# Reading a nanobody interface with a DUF4440 protein

The starting design is a nanobody that sits against a DUF4440 domain-containing protein from Actinomycetota, mainly through its CDR3 loop. All structures and effects on binding here are computed predictions, not measurements.

Target: MTTAAQNQEIAAIEAVIADAQTLQLDVDGYTGLLDEDVSVINFFGRRVRGRDNLRTIMREAMASPLADVRTTHEVVDVRLVRPDVALVAVVKHVFDEREGADPLHADRGMMTFVLLKEQGRWLISSAQTTPIKAS

Starting nanobody: EVKLVESGGGLVQPGGSLRLSCAASGFDVSSSVNGWYRQTPGKQRDLVADISEDGSLDYGDSVKGRFTISRDNTKNTVYLQMNSLKPEDTAVYYCARILDHNNVELSYWGQGTQVTVSS

The two are predicted to dock like this:
Amino acid sequence: MTTAAQNQEIAAIEAVIADAQTLQLDVDGYTGLLDEDVSVINFFGRRVRGRDNLRTIMREAMASPLADVRTTHEVVDVRLVRPDVALVAVVKHVFDEREGADPLHADRGMMTFVLLKEQGRWLISSAQTTPIKAS
Amino acid sequence: EVKLVESGGGLVQPGGSLRLSCAASGFDVSSSVNGWYRQTPGKQRDLVADISEDGSLDYGDSVKGRFTISRDNTKNTVYLQMNSLKPEDTAVYYCARILDHNNVELSYWGQGTQVTVSS
Repeated sequence: MTTAAQNQEIAAIEAVIADAQTLQLDVDGYTGLLDEDVSVINFFGRRVRGRDNLRTIMREAMASPLADVRTTHEVVDVRLVRPDVALVAVVKHVFDEREGADPLHADRGMMTFVLLKEQGRWLISSAQTTPIKAS
Repeated sequence: EVKLVESGGGLVQPGGSLRLSCAASGFDVSSSVNGWYRQTPGKQRDLVADISEDGSLDYGDSVKGRFTISRDNTKNTVYLQMNSLKPEDTAVYYCARILDHNNVELSYWGQGTQVTVSS
């Protein structure tokens, strides 16, 4: 893979991560970034397998006060480990805008995304968040 | 409005059995994590068992093999079958619904039911 082709792939991967931030409150939009058989492990160690299952869980969260919790993604590193496999390290910053919310125990998480390129399109195949302890 | 109502607690001898029920309203028990926690005076609530949306089960170490969590989606009810009860199982048992999103957890609790294991 040439350097120019590699840079094009990295830009496409970063665009998916940016879209995940932009679409975080749009259940159908966000889940459209995932492959059908995605695995997501959340901040509390709970695993959800499958795009349809995640869609259901996200609808429940968006119907609750959790709809007032927003995040941003700070990309730390993008690694093309295969022409069609990428690992992305992201710091997730959490902003809890709920009325009367207690201070967050942890307002950041270190994320690993695994993306697979399928039919010319990068999709999230795995995502996991580890807490970054507040100072 | 989310509501959880526990029942089935009581006094039982060591080695006995009890079945706790948690009647849920305002949500489907199949659409969230639901579980049982227990608390003794002056201590934090401890996980006893939970059942995830996809049916995955988790148990506290001290109750594995003795307690069984289940749910009945048609009655919108979560159950805890407690066998081989020990005095150490004496506690207030709470039913819980747990949601999480974006590093934040939201928990809903019932009022609790007392279980006392005593000779």

Numbering runs sequentially along each chain, not by an antibody scheme. In CDR3, Asp100 and Glu105 form salt bridges with target Arg46, and Arg97 with target Glu60. The binder's His101, Val104 and Leu106 gather around target Leu66, while its Asn102 and Asn103 supply hydrogen bonds. This design is our first parent sequence.

## Ser52Glu + Asp100Glu

Ser52 in CDR2 has no stable contact, while Asp100 touches target Asn42, Phe44 and Arg46. True or false: putting glutamate at both positions favors binding?

False; predicted binding is unaffected. Glu100 loses the salt bridge to target Arg46, but the binder's Glu52 and Asp50 each gain one, suggesting an even trade.

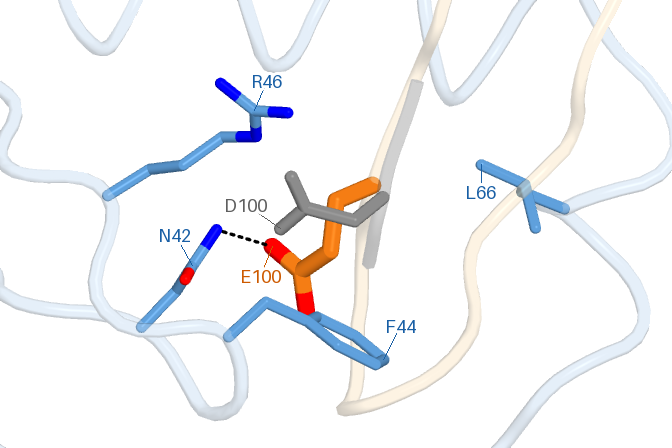
Asp100Glu beside target Asn42, Phe44 and Arg46, with the old side chain gray, the new orange and the target blue. Throughout, dashed lines are the polar contacts of just the one model drawn; the text goes by what most predictions agree on, which may be fewer bonds.

## Ile98Gln + Asn102Met

Ile98 grazes target Arg46. Asn102 hydrogen-bonds to the target's Gln24 and Val69 backbone and rests on its Thr71. What is the net effect of these substitutions?

A predicted loss. Gln98 gains a hydrogen bond to target Arg46, but Met102 offers only packing, against target Gln24, Tyr30 and Thr71. Losing asparagine's hydrogen bonds may be the cost, though either substitution could be responsible.

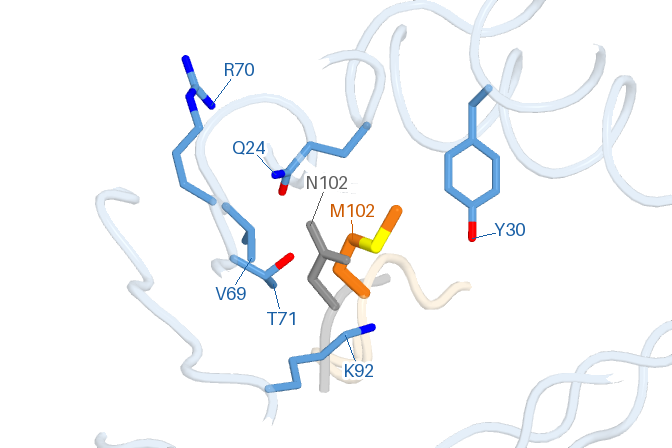
Asn102Met among target Gln24, Tyr30, Val69 and Thr71.

## Leu106Ile

Leu106 lies against target Pro65 and Leu66. Does binding get worse or better with isoleucine?

Most likely neither, by the prediction. Ile106 keeps only target Leu66, and the binder's Asn103 loses its hydrogen bond to target Lys92. Both losses appear tolerable.

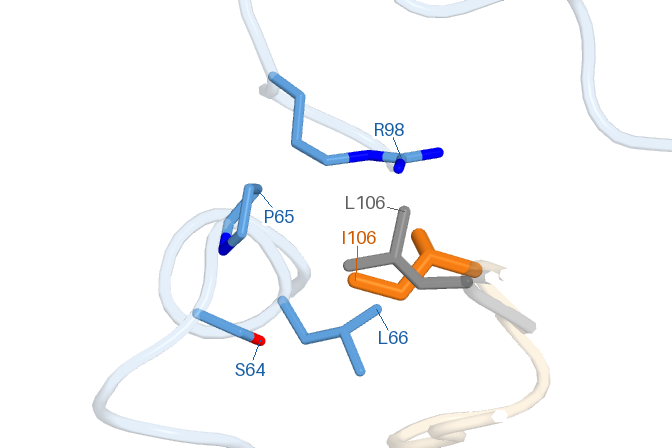
Leu106Ile beside target Pro65 and Leu66.

## Asn102Val

Recall that Asn102 hydrogen-bonds to target Gln24 and Val69. True or false: valine here improves on the parent sequence?

False; it is expected to weaken binding. Val102 nestles against target Thr71 and Val94, but its side chain cannot hydrogen-bond. Nonpolar packing seems a poor replacement for the amide.

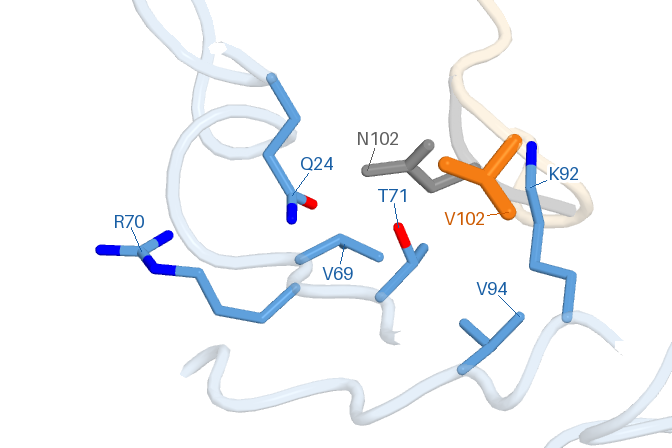
Asn102Val near target Gln24, Thr71 and Val94.

## Val104Trp + Tyr108Leu

Val104 contacts target Leu66 and Val69, while Tyr108 brushes target Ser64 and Pro65. What does changing both do to binding?

The computed result is a large loss. No reliable pose emerges, so contacts cannot explain it. Tryptophan may be too bulky for valine's space, but Tyr108Leu could also matter.

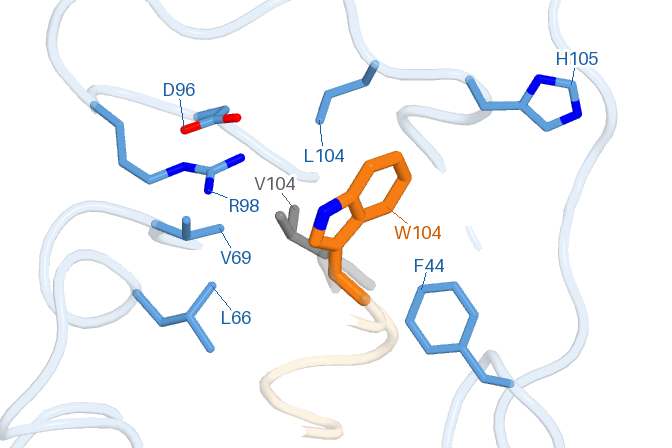
Val104Trp laid onto the parent's pose, near target Leu66, Val69 and Arg98.

## Asp100Ser

Asp100 hydrogen-bonds to target Asn42 and pairs with target Arg46. Can you tell whether serine makes binding worse or better?

Probably neither, in the prediction. Ser100 makes only glancing contacts, but the binder's Asp50 picks up a salt bridge to target Arg46, which may compensate.

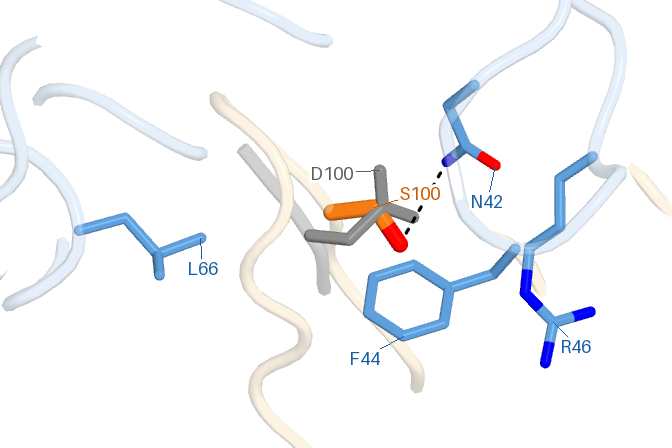
Asp100Ser facing target Asn42, Phe44 and Arg46.

## Asn103Trp + Val104Met

Asn103 meets target Phe43, Lys92 and Val94; Val104 meets target Leu66 and Val69. True or false: these larger side chains favor binding?

False; modelled binding worsens. Trp103 spreads to target Arg108, Gly109 and Thr129, and Met104 touches target Val69 and Asp96. Yet the binder's Asn102 loses its hydrogen bonds, so the combined bulk may displace the loop.

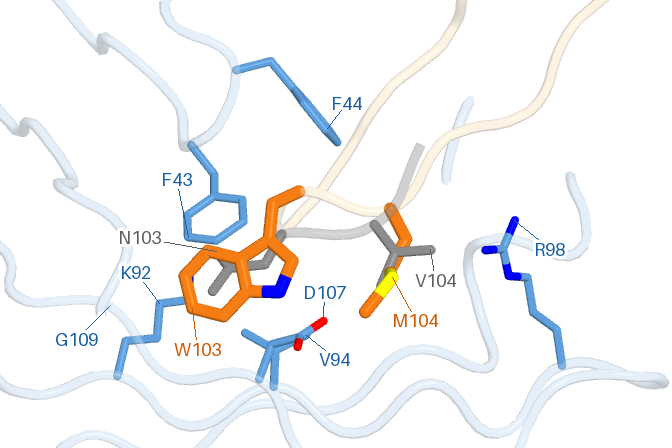
Asn103Trp + Val104Met near target Phe43, Lys92 and Val94.

## Asn102Asp

Aspartate resembles Asn102 in shape, but is charged. What is the net effect of offering it to that residue's partners, target Gln24 and Val69?

A net loss is predicted. Asp102 gives up those hydrogen bonds for a salt bridge with target Lys92. Like valine and methionine, it lacks a side-chain hydrogen-bond donor, which is probably what this parent needs here.

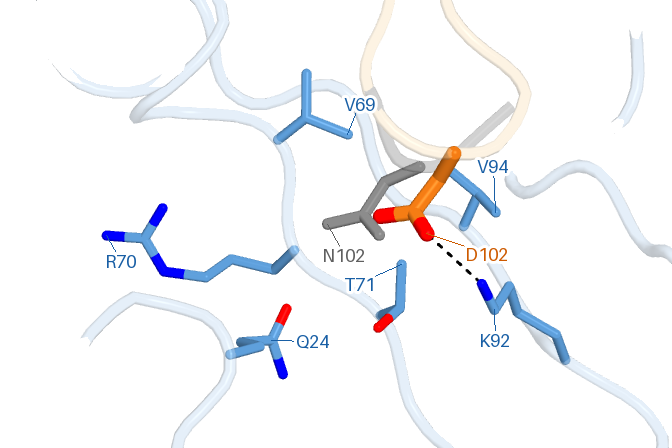
Asn102Asp among target Gln24, Val69 and Lys92.

## Asp100Glu + Leu106Phe

Asp100 faces target Asn42, Phe44 and Arg46, and Leu106 covers target Pro65 and Leu66. Is binding worse or better with both enlarged?

Better, the prediction says, and this variant becomes the parent sequence. Phe106 keeps leucine's partners. Target Arg46 switches from the binder's positions 100 and 105 to its Asp50 and Ser52. The aromatic ring may fit the nonpolar patch better, but neither substitution is tested alone.

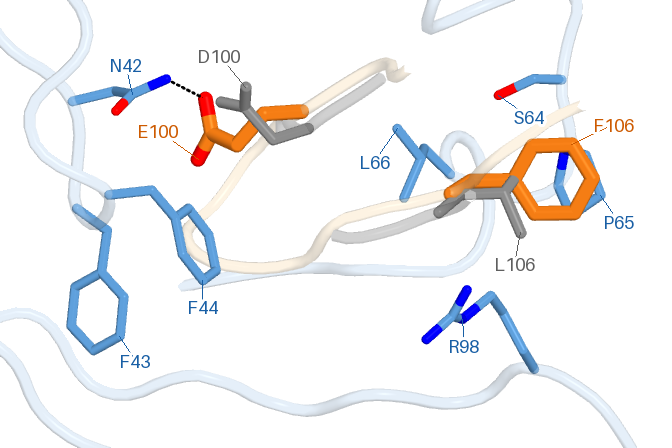
Asp100Glu + Leu106Phe with target Asn42, Phe44, Pro65 and Leu66.

## His101Trp

His101 now touches target Met58, Ala61, Met62 and Leu66, and hydrogen-bonds to the target's Gln24 backbone. True or false: tryptophan favors binding?

True, as modelled, and it is carried forward. Trp101 lies against target Tyr30, Leu54, Ile57, Met58 and Ala61, while the binder's Glu100 pairs with target Arg46. Burying a large ring among hydrophobic helix residues plausibly outweighs the hydrogen bonds that binder Asn102 loses here.

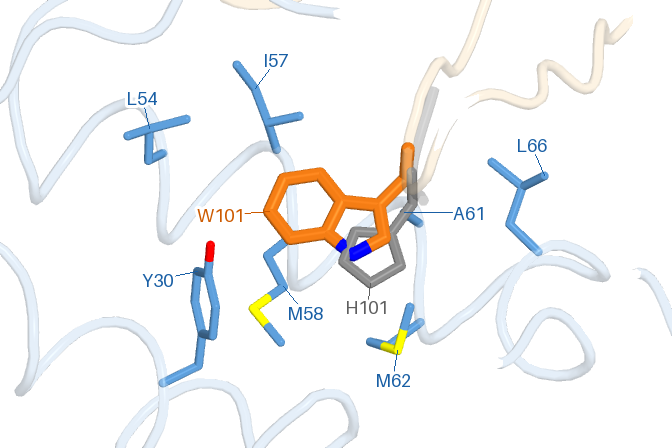
His101Trp among target Tyr30, Leu54, Ile57 and Met58.

## Leu99Phe

Leu99 leans on target Glu60. What happens to binding when the parent sequence takes phenylalanine here?

Predicted binding falls sharply, although Phe99 adds contacts with target Ala61, Ser64 and Leu66. Those contacts do not explain the loss; perhaps the rigid ring crowds the helix.

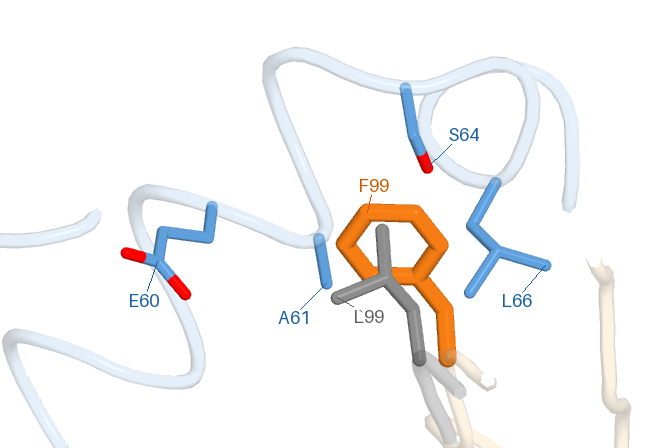
Leu99Phe beside target Glu60, Ala61, Ser64 and Leu66.

## Val33Met + Trp101Arg

Val33 in CDR1 touches target Arg46, and Trp101 occupies the patch around target Met58. Worse or better with methionine and arginine?

Neither is expected. Met33 stays on target Arg46. Arg101 hydrogen-bonds to the target backbone at Gln24, Leu66 and Val69 and lies along target Ala61 and Met62. These bonds may offset the lost ring, though Met33 could contribute. The parent keeps tryptophan.

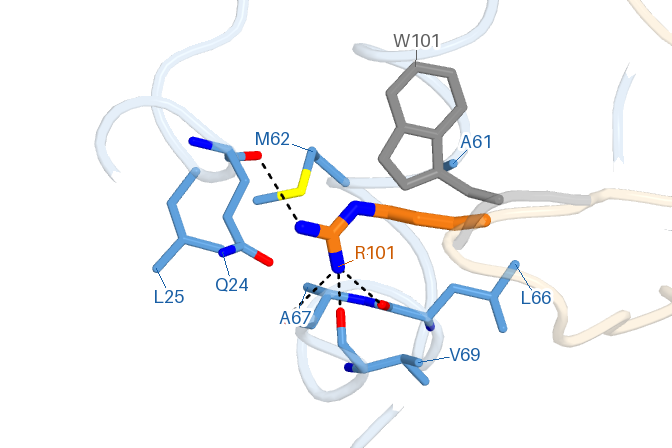
Trp101Arg near target Gln24, Met62, Leu66 and Val69.

## Asp54Gln + Val104Glu

Asp54 in CDR2 skims target Arg47, while Val104 contacts target Leu66, Val69 and Leu104. True or false: this pair strengthens binding?

False; computed binding is about the same. Gln54 rests on target Val48. Glu104 keeps target Val69 and pairs with target Arg98, but also approaches target Asp96, so attraction and repulsion may cancel.

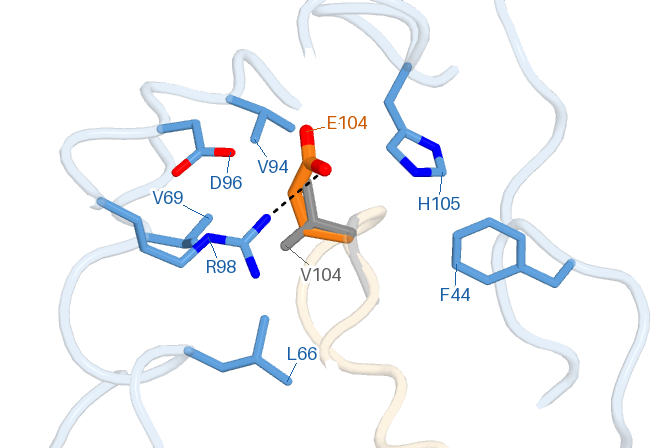
Val104Glu near target Val69, Asp96 and Arg98.

## Ser31Thr + Glu100Lys

Ser31 in CDR1 now has no lasting contact, while Glu100 engages target Asn42, Phe44 and Arg46. What is this variant's net effect?

A large predicted loss. Thr31 hardly reaches the target. Lys100 puts positive charge beside target Arg46, which loses its salt bridges to binder positions 50 and 100. Repulsion is the likeliest cause, although the lysine is not tested alone.

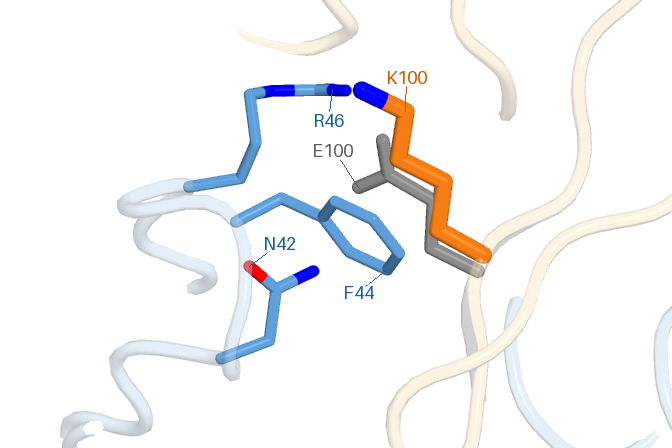
Glu100Lys facing target Asn42, Phe44 and Arg46.

## Ser31Thr + Glu105Gln

Ser31 still lacks a steady partner. Glu105 touches target Phe44 and hydrogen-bonds through its backbone to target Arg98. Would you expect worse or better binding from this pair?

Better, according to the prediction, and both substitutions join the parent sequence. Gln105 keeps the same contacts and Thr31 gains none, so the contacts leave the improvement unexplained.

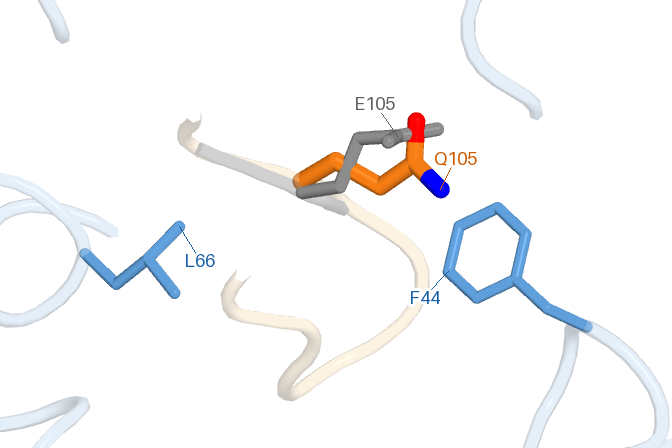
Glu105Gln beside target Phe44 and Leu66.

## Phe106Tyr

Phe106 covers target Pro65 and Leu66. True or false: adding a hydroxyl favors binding?

False; predicted binding holds level, and phenylalanine stays. Tyr106 covers the same residues, suggesting that the hydroxyl adds little.

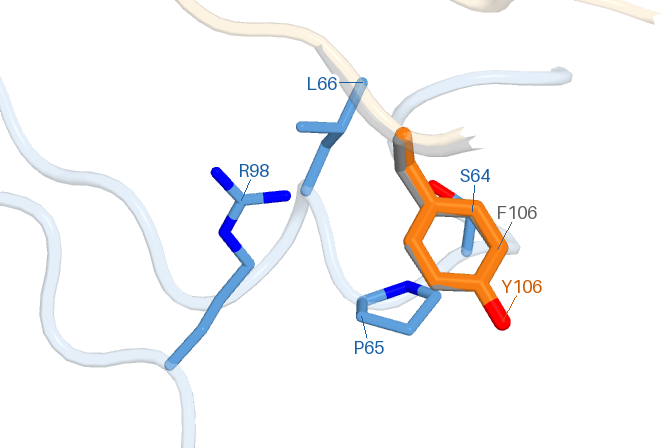
Phe106Tyr beside target Pro65 and Leu66.

## The resulting design

The best design carries Ser31Thr + Asp100Glu + His101Trp + Glu105Gln + Leu106Phe and is predicted to bind far better than the start.

Final sequence: EVKLVESGGGLVQPGGSLRLSCAASGFDVSTSVNGWYRQTPGKQRDLVADISEDGSLDYGDSVKGRFTISRDNTKNTVYLQMNSLKPEDTAVYYCARILEWNNVQFSYWGQGTQVTVSS

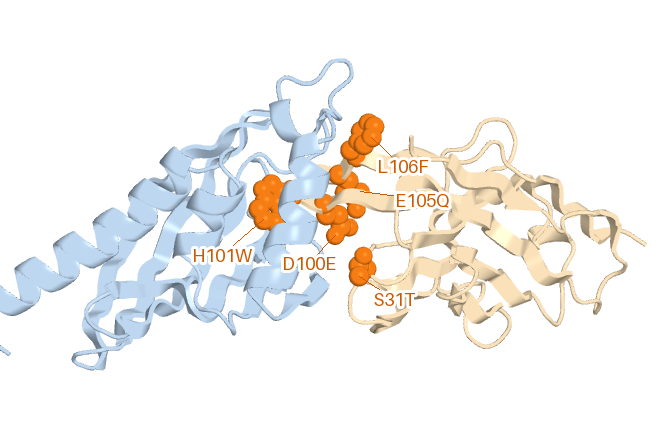
The final complex, with the target pale blue, the binder pale orange and the substituted side chains as orange spheres.

## What does this target want?

The predictions favor an interface carried by CDR3, with nonpolar groups facing the target's helices. Tryptophan at 101 suits the patch around target Tyr30 and Met58, although arginine, alongside Val33Met, does about as well. Phenylalanine or tyrosine at 106 suits target Pro65 and Leu66.

Around target Arg46, the favored design places Asp50, Ser52 and Glu100, while neutral Gln105 suffices against target Phe44. It keeps Arg97 opposite target Glu60, and compact side chains at 102 to 104, with asparagine preferred at 102.

The predictions argue against phenylalanine at 99 and valine or aspartate at 102. Paired substitutions also cast doubt on lysine at 100, methionine at 102 and tryptophan at 103 or 104. Touching more of the target does not by itself improve predicted binding.